# Mutating an antibody Fv against LGG-2

The target is protein LGG-2 from Caenorhabditis elegans: MSGNRGGSYISGIVPSFKERRPFHERQKDVEEIRSQQPNKVPVIIERFDGERSLPLMDRCKFLVPEHITVAELMSIVRRRLQLHPQQAFFLLVNERSMVSNSMSMSNLYSQERDPDGFVYMVYTSQPAFG

The starting Fv, with heavy chain (HC) and light chain (LC) each numbered sequentially: VH: QVQLQESGPGLVKPSETLSLTCTVSGFSVNDFNLHWVRQAPGKGLEWLGVIRPSGSTTYNTPFTSRLTISVDTSKNQFSLKLSSVTAADTAVYYCARSRHMSLDHWGQGTLVTVSS VL: EIVLTQSPDFQSVTPKEKVTITCRASQSLLFGLHWYQQKPDQSPKLLIKHVSNLVSGIPSRFSGSGSGTDFTLTINSLEAEDAATYYCQQSFSLPWTFGQGTKLEIK

Modelled complex:
């Protein structure tokens, strides 16, 4: 990909996972994952398309152990992005900040999963409320 | 290719329920947050509420007792019901979708007049 | 609720001039400020998202800037087709709110 030309300035050019993959295929992906690894939570993690300071990740689809907390997931993503410890970082589910960092991924899945079976998250340097 | 289109009666009597449907194409109602916004004649835009893929809703404060937003997945539609209407509810009603917190596609709007 | 106040309410402008429209928020919005164009008898159209990100298909004469509580939409060389009402909208906090609008007319 020849993306040296203002990648973050040209935000919104890269289609999201939902825009790239039809619902039935996403649902089939989750069914396969759940049958093979029932103790993992399938998660889509994408960059907020207005983000200016956080880098893109090389992929958006993740399998997360169901027993880890949201705080632990945030640490894993921060490490993968190689963020400075003081850089602001938030994960949004359904376009809002998560309020409970101690929640397990299994509890988050039961409360927030998409109809296709993934949990959708967006990372950003600034929170959103509502 | 992405399209939203409002439909419903253009005239509603006071105290009755305003009912509108938004038919979408080019995406599934299960994939995005879906909104209703209205605009009284000659006035600005007013956000009414949102429904999320999970089925959860949030309504603007003045409307919490009167507004219902719902989804019909089989028809790829979502709808608005606003009860106990008055002349103050006369407006053009828009359906819209959001992605990453901006309203990136809007329907054409439908005028609803509340008149006795 | 976050109040957005636009300035000016109305502006009559000559083609090819630079136009600026401001939006002031009652509290900090961070990225959560967007601009829409609404031509007469049409639905709003998203122009600028997240303060400064130009939407695909929108002419490059449109730009957005600002931070905190003060935001600006700029049209560098106005075209006749830009006659419209412009709205800012915040998505920092629910309920989402819009500015009162700025109407641009062509002289």

Nothing here is measured; every structure and outcome is a computed prediction.

## HC Ser28→Leu / LC Gly32→Asn

Neither HC Ser28 in CDR-H1 nor LC Gly32 in CDR-L1 contacts the target consistently. Would this variant bind more weakly than the starting baseline, or more strongly?

Result: More strongly, by prediction, and both mutations carry forward. HC Leu28 rests against target Phe23, while LC Asn32 grazes target Pro127 and Ala128. The hydrophobic pairing plausibly helps, but neither mutation is tested alone.

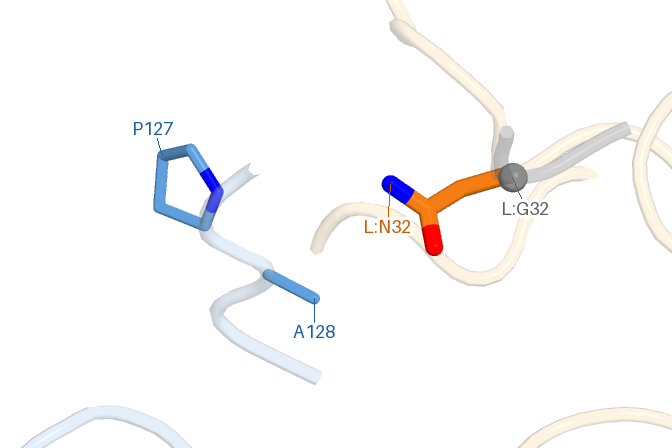
LC Gly32→Asn beside target Pro127 and Ala128, with old in gray, new in orange and target residues in blue. Each close-up shows one of several predicted models, with close polar atoms joined by dashes; the text goes by what most predictions agree on, which may be fewer bonds.

## LC Asn53→Thr

LC Asn53 in CDR-L2 brushes target Asp49 and Gly50. Imagine the baseline with threonine here: how would affinity compare?

Result: Predicted affinity is comparable, so asparagine stays. Threonine only skims target Gly50, suggesting a peripheral position. Elsewhere, a salt bridge is lost and other contacts form.

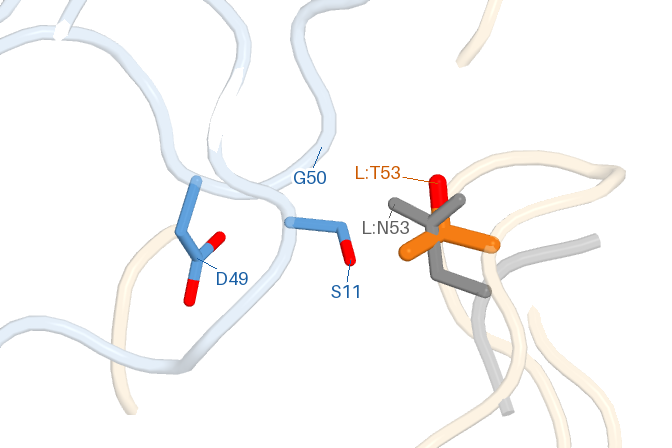
LC Asn53→Thr with target Ser11, Asp49 and Gly50.

## LC Leu94→Thr

LC Leu94 in CDR-L3 lies against the target's last residue, Gly130. Would one anticipate weaker binding with threonine?

Result: Yes, weaker binding is predicted, and leucine stays. Threonine still meets target Gly130, so the local contacts do not explain the decline. Farther away, HC Leu28 loses target Phe23.

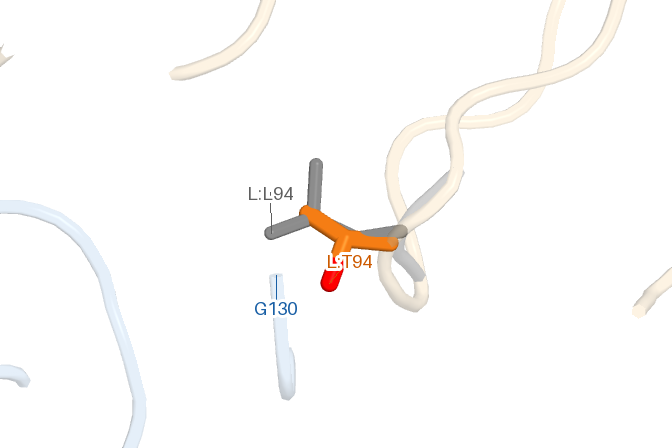
LC Leu94→Thr with target Gly130.

## LC Asn53→Asp

LC Asn53, lightly touching target Asp49 and Gly50, becomes acidic. Which label fits: beneficial, detrimental or neutral?

Result: Neutral, as modelled; the baseline stands. Aspartate contacts target Gly50 and forms a salt bridge with target Arg52, but also sits near target Asp49. Attraction and repulsion may cancel.

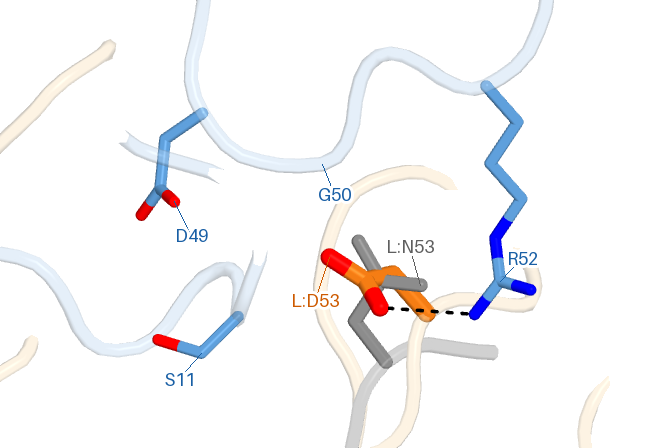
LC Asn53→Asp with target Asp49, Gly50 and Arg52.

## LC Phe92→Val / LC Ser93→Thr

In CDR-L3, LC Phe92 meets target Phe129 through packing and a backbone hydrogen bond, while LC Ser93 grazes target Phe129 and Gly130. Do these mutations bring stronger binding?

Result: No; predicted binding matches the baseline, and neither is kept. Valine loses the packing but retains the hydrogen bond, and threonine brushes target Phe129. The backbone pairing may matter more than these side chains.

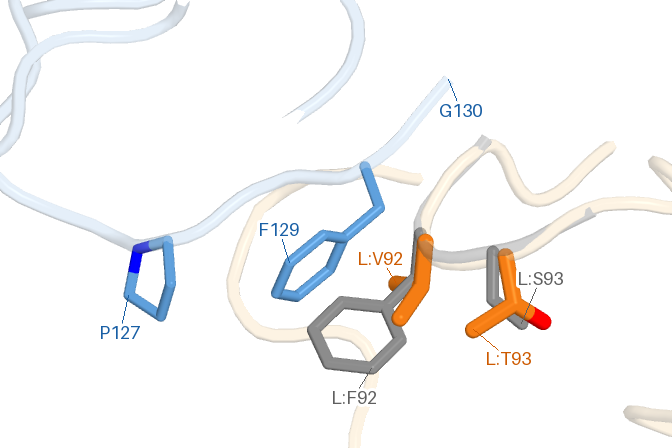
LC Phe92→Val / LC Ser93→Thr with target Pro127, Phe129 and Gly130.

## LC Phe31→Glu

LC Phe31 in CDR-L1 leans on target Arg52 and Gln126. Does glutamate improve binding?

Result: No, predicted binding worsens, so phenylalanine stays. The binder shifts, and glutamate keeps target Gln126 but loses target Arg52 despite their opposite charges. A broad aromatic face seems to suit this surface better than a carboxylate.

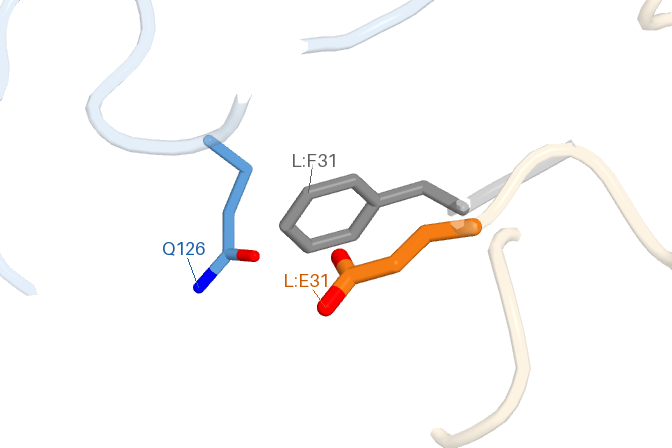
LC Phe31→Glu with target Gln126, the old binder superimposed on the new pose.

## LC His50→Thr

LC His50 in CDR-L2 sits against target Phe48, Asp49 and Gly50, hydrogen-bonding to that aspartate and, through its backbone, to target Arg52. Would threonine bind more weakly, or more strongly?

Result: Probably neither; the predictions are roughly equal, and histidine stays. Threonine retains target Phe48 and Gly50 without those hydrogen bonds. New packing by neighboring LC Lys49 and Asn53 may compensate.

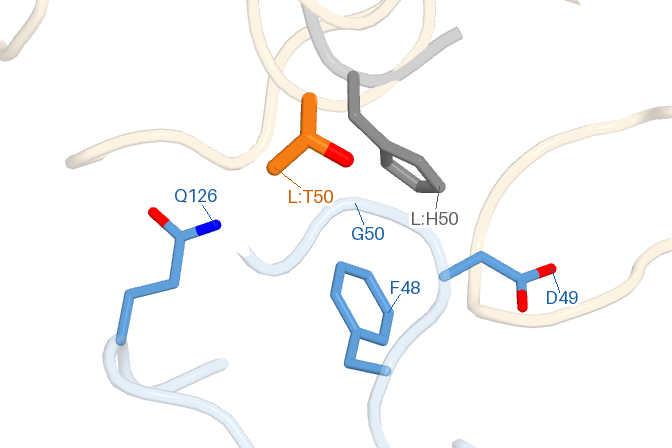
LC His50→Thr with target Phe48, Asp49 and Gly50.

## LC Leu30→Phe

LC Leu30 in CDR-L1 contacts target Pro127. Picture phenylalanine in its place: how would affinity compare?

Result: Higher affinity is predicted, making this the baseline. The ring covers both target Gln126 and Pro127, and LC Phe92 gains target Ala128. Aromatic rings pack well against proline, and the wider coverage probably helps.

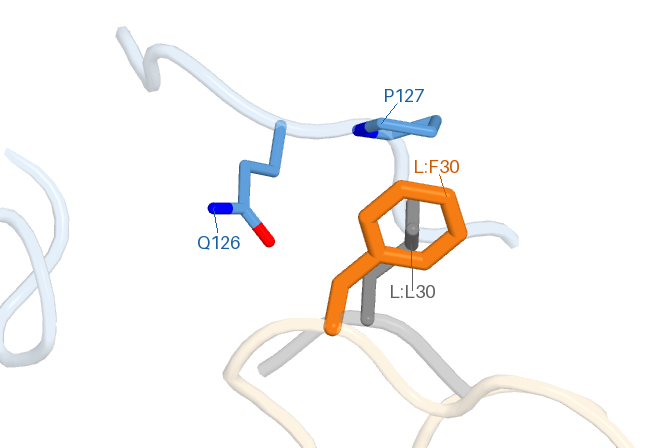
LC Leu30→Phe with target Gln126 and Pro127.

## HC Ser102→Arg

HC Ser102 in CDR-H3 has no lasting target contact. Should we anticipate weaker binding with arginine?

Result: Yes, computed binding weakens, and serine stays. Arginine forms a salt bridge with target Asp49, but HC Arg97 loses its bridge to target Glu19, and LC His50 its packing against target Asp49. The long side chain may crowd an acid that already has partners.

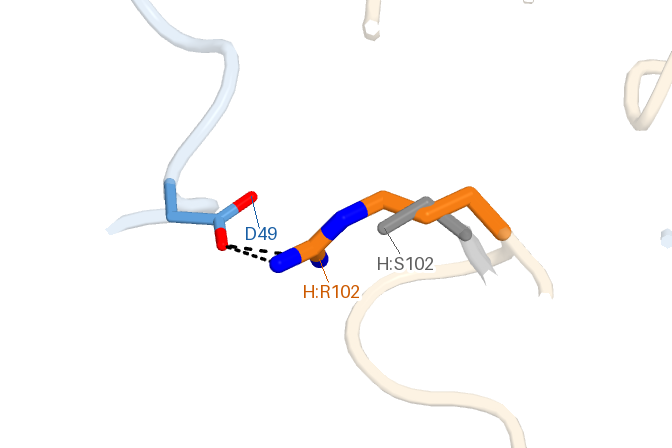
HC Ser102→Arg with target Asp49.

## LC Trp96→Ser

LC Trp96 in CDR-L3 hydrogen-bonds to the backbone of target Gly130. Is serine beneficial, detrimental or neutral?

Result: Neutral in the prediction; tryptophan remains. Serine makes no consistent contact, but gains elsewhere, including a hydrogen bond from HC Asn33 to target Glu95, may offset the loss.

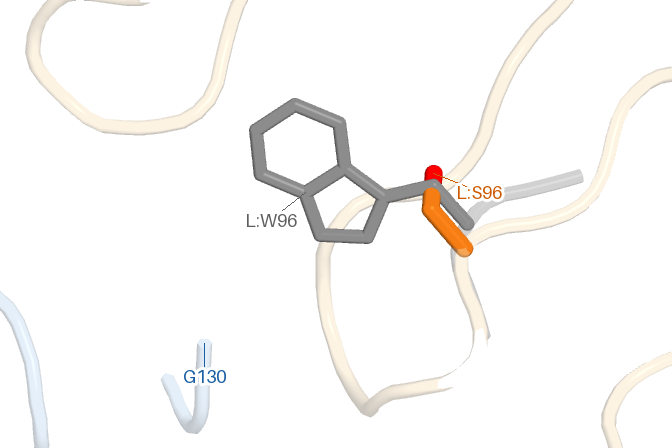
LC Trp96→Ser with target Gly130.

## HC Pro53→Tyr

HC Pro53 in CDR-H2 rests on target Pro115. Does tyrosine bring stronger binding than the baseline?

Result: No, modelled binding weakens, so proline stays. Tyrosine meets target Asp114 instead, and HC Arg99 loses its salt bridge to target Glu19. Compact, rigid proline may fit better or hold the loop's shape.

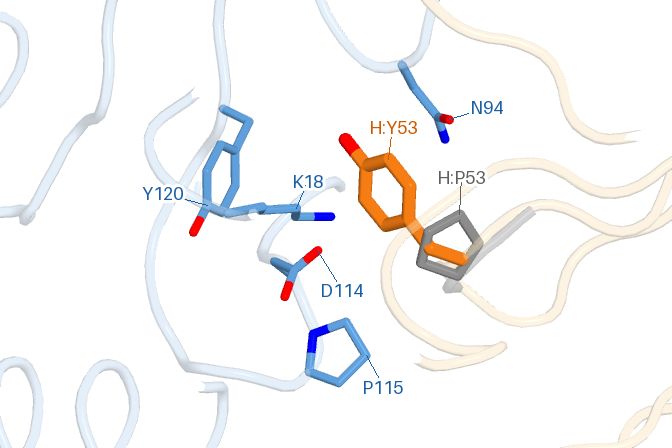
HC Pro53→Tyr with target Asp114, Pro115 and Tyr120.

## LC Phe92→Leu

LC Phe92 now lies against target Ala128 and Phe129, pairing its backbone with target Phe129 and Gly130. Does leucine improve binding?

Result: No, it is predicted to be roughly neutral and is not kept. Leucine preserves both backbone hydrogen bonds and the packing against target Phe129, again suggesting that the binder's ring is dispensable here.

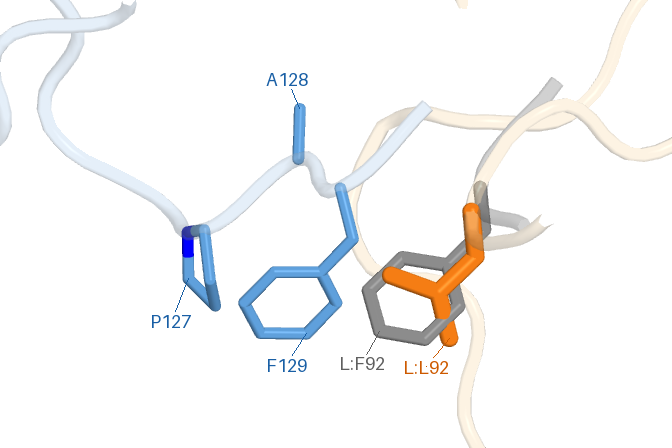
LC Phe92→Leu with target Pro127, Ala128 and Phe129.

## LC Leu94→Ser

LC Leu94 still sits against target Gly130. Would the serine variant bind more weakly than the baseline, or more strongly?

Result: Slightly more strongly, by prediction, and serine carries forward. Both its backbone and its hydroxyl hydrogen-bond to the backbone of target Gly130. Threonine also has a hydroxyl yet fares worse, so serine's small, unbranched shape may be what permits this geometry.

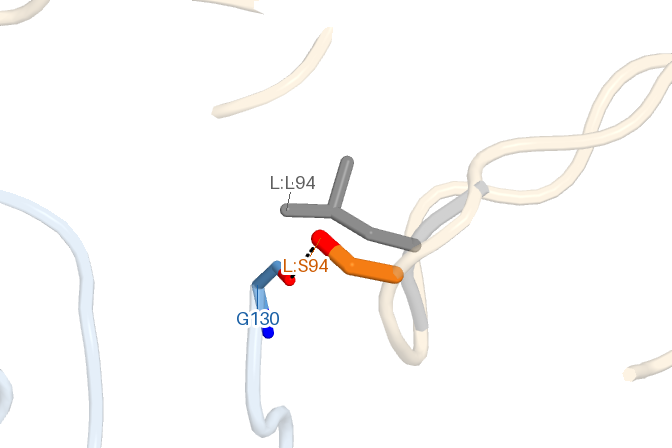
LC Leu94→Ser with target Gly130.

## LC Asn53→Asp on the current baseline

LC Asn53 still skims target Asp49 and Gly50. Imagine aspartate here, now with LC Phe30 and Ser94 present: how would affinity compare?

Result: Computed affinity is roughly unchanged, and asparagine stays. The salt bridge to target Arg52 forms again, but may barely repay the cost of stripping water from two charges.

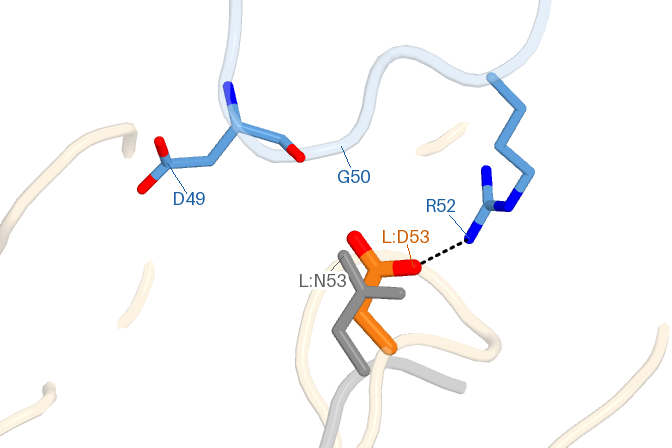
LC Asn53→Asp with target Asp49, Gly50 and Arg52.

## HC His100→Ile / HC Met101→Asp

In CDR-H3, HC His100 contacts target Phe48 and hydrogen-bonds to target Asp49 and Glu95. HC Met101 nestles among target Phe48, Glu95, Ala128 and Gly130. Would one anticipate weaker binding after both mutations?

Result: Yes, far weaker binding is predicted, and the baseline stands. No reliable bound structure emerges, so the new contacts are unknown. Isoleucine lacks histidine's polar ring, and aspartate would bring charge into a partly nonpolar site beside target Glu95. Either or both could be responsible.

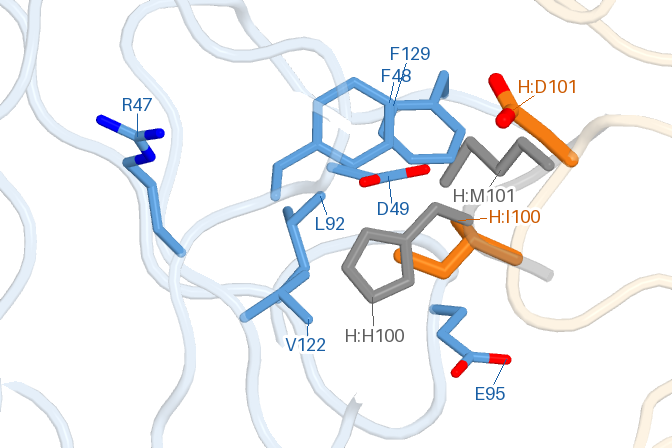
HC His100→Ile / HC Met101→Asp with target Phe48, Asp49, Leu92 and Glu95.

## HC Pro53→Phe

Phenylalanine replaces HC Pro53, the partner of target Pro115. Choose a label: beneficial, detrimental or neutral?

Result: Detrimental, as predicted, so proline remains. The ring reaches target Asn94, Glu95 and Tyr120 but leaves target Pro115. As with tyrosine, HC Arg99 loses target Glu19, suggesting that bulk here disturbs the wider fit.

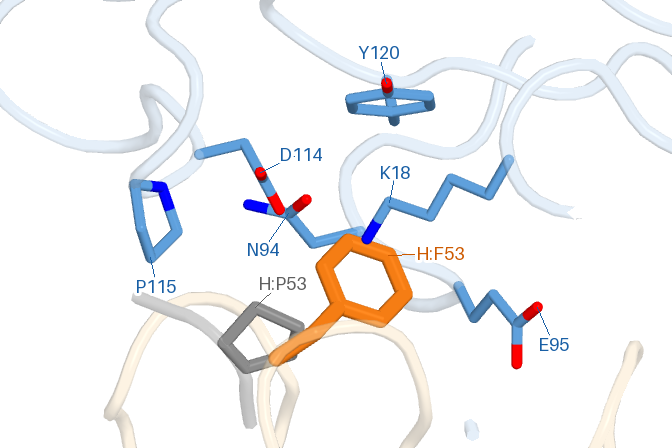
HC Pro53→Phe with target Asn94, Glu95, Pro115 and Tyr120.

## HC Asn30→Gln

HC Asn30 in CDR-H1 touches target Pro115. Does glutamine improve binding?

Result: Yes, predicted binding improves, and glutamine is kept. It retains target Pro115 and adds target Phe23, probably because the extra methylene extends its reach.

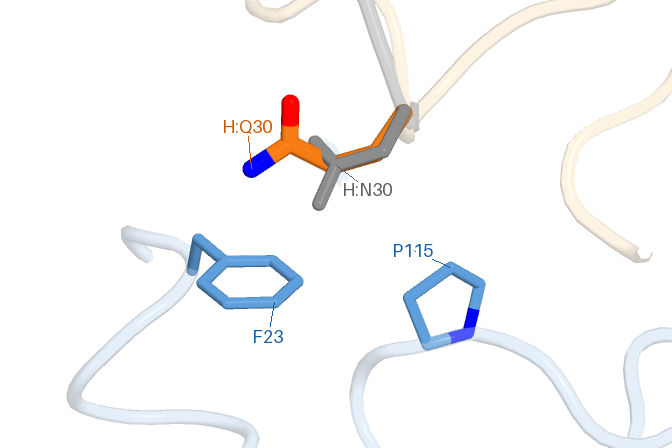
HC Asn30→Gln with target Phe23 and Pro115.

## The final design and what LGG-2 wants

The best design carries HC Ser28→Leu / HC Asn30→Gln / LC Leu30→Phe / LC Gly32→Asn / LC Leu94→Ser. It is predicted to bind far better than the start, with moderate confidence in the modelled interface.

Its sequence: VH: QVQLQESGPGLVKPSETLSLTCTVSGFLVQDFNLHWVRQAPGKGLEWLGVIRPSGSTTYNTPFTSRLTISVDTSKNQFSLKLSSVTAADTAVYYCARSRHMSLDHWGQGTLVTVSS VL: EIVLTQSPDFQSVTPKEKVTITCRASQSLFFNLHWYQQKPDQSPKLLIKHVSNLVSGIPSRFSGSGSGTDFTLTINSLEAEDAATYYCQQSFSSPWTFGQGTKLEIK

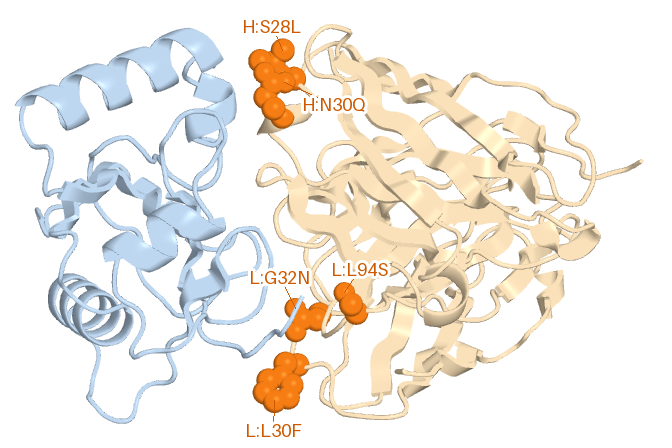
The final complex, target pale blue and binder pale orange, with mutated side chains as orange spheres.

At the center, the predictions favor keeping HC His100 and Met101, a hydrogen-bonding ring and a flexible nonpolar chain, against target Phe48, Asp49 and Glu95. Salt bridges surround them: HC Asp31 to target Arg26, HC Arg99 to target Glu19, and LC Lys49 to target Asp49, though none of these binder positions is mutated.

Around that center, they favor broader packing: aromatic rings at LC 30 and 31 by target Gln126, and the longer amide at HC 30 spanning target Phe23 and Pro115. HC Leu28 and LC Asn32 are supported as a pair. At the target's C-terminus, they favor backbone pairing through LC 92, where several hydrophobic side chains serve, and slightly prefer serine at LC 94. LC 50, 53 and 96 tolerate the replacements tried.

The predictions disfavor aromatics at HC 53, arginine at HC 102, glutamate at LC 31, threonine at LC 94 and, above all, isoleucine and aspartate together at HC 100 and 101. An added salt bridge is not enough here to raise predicted affinity.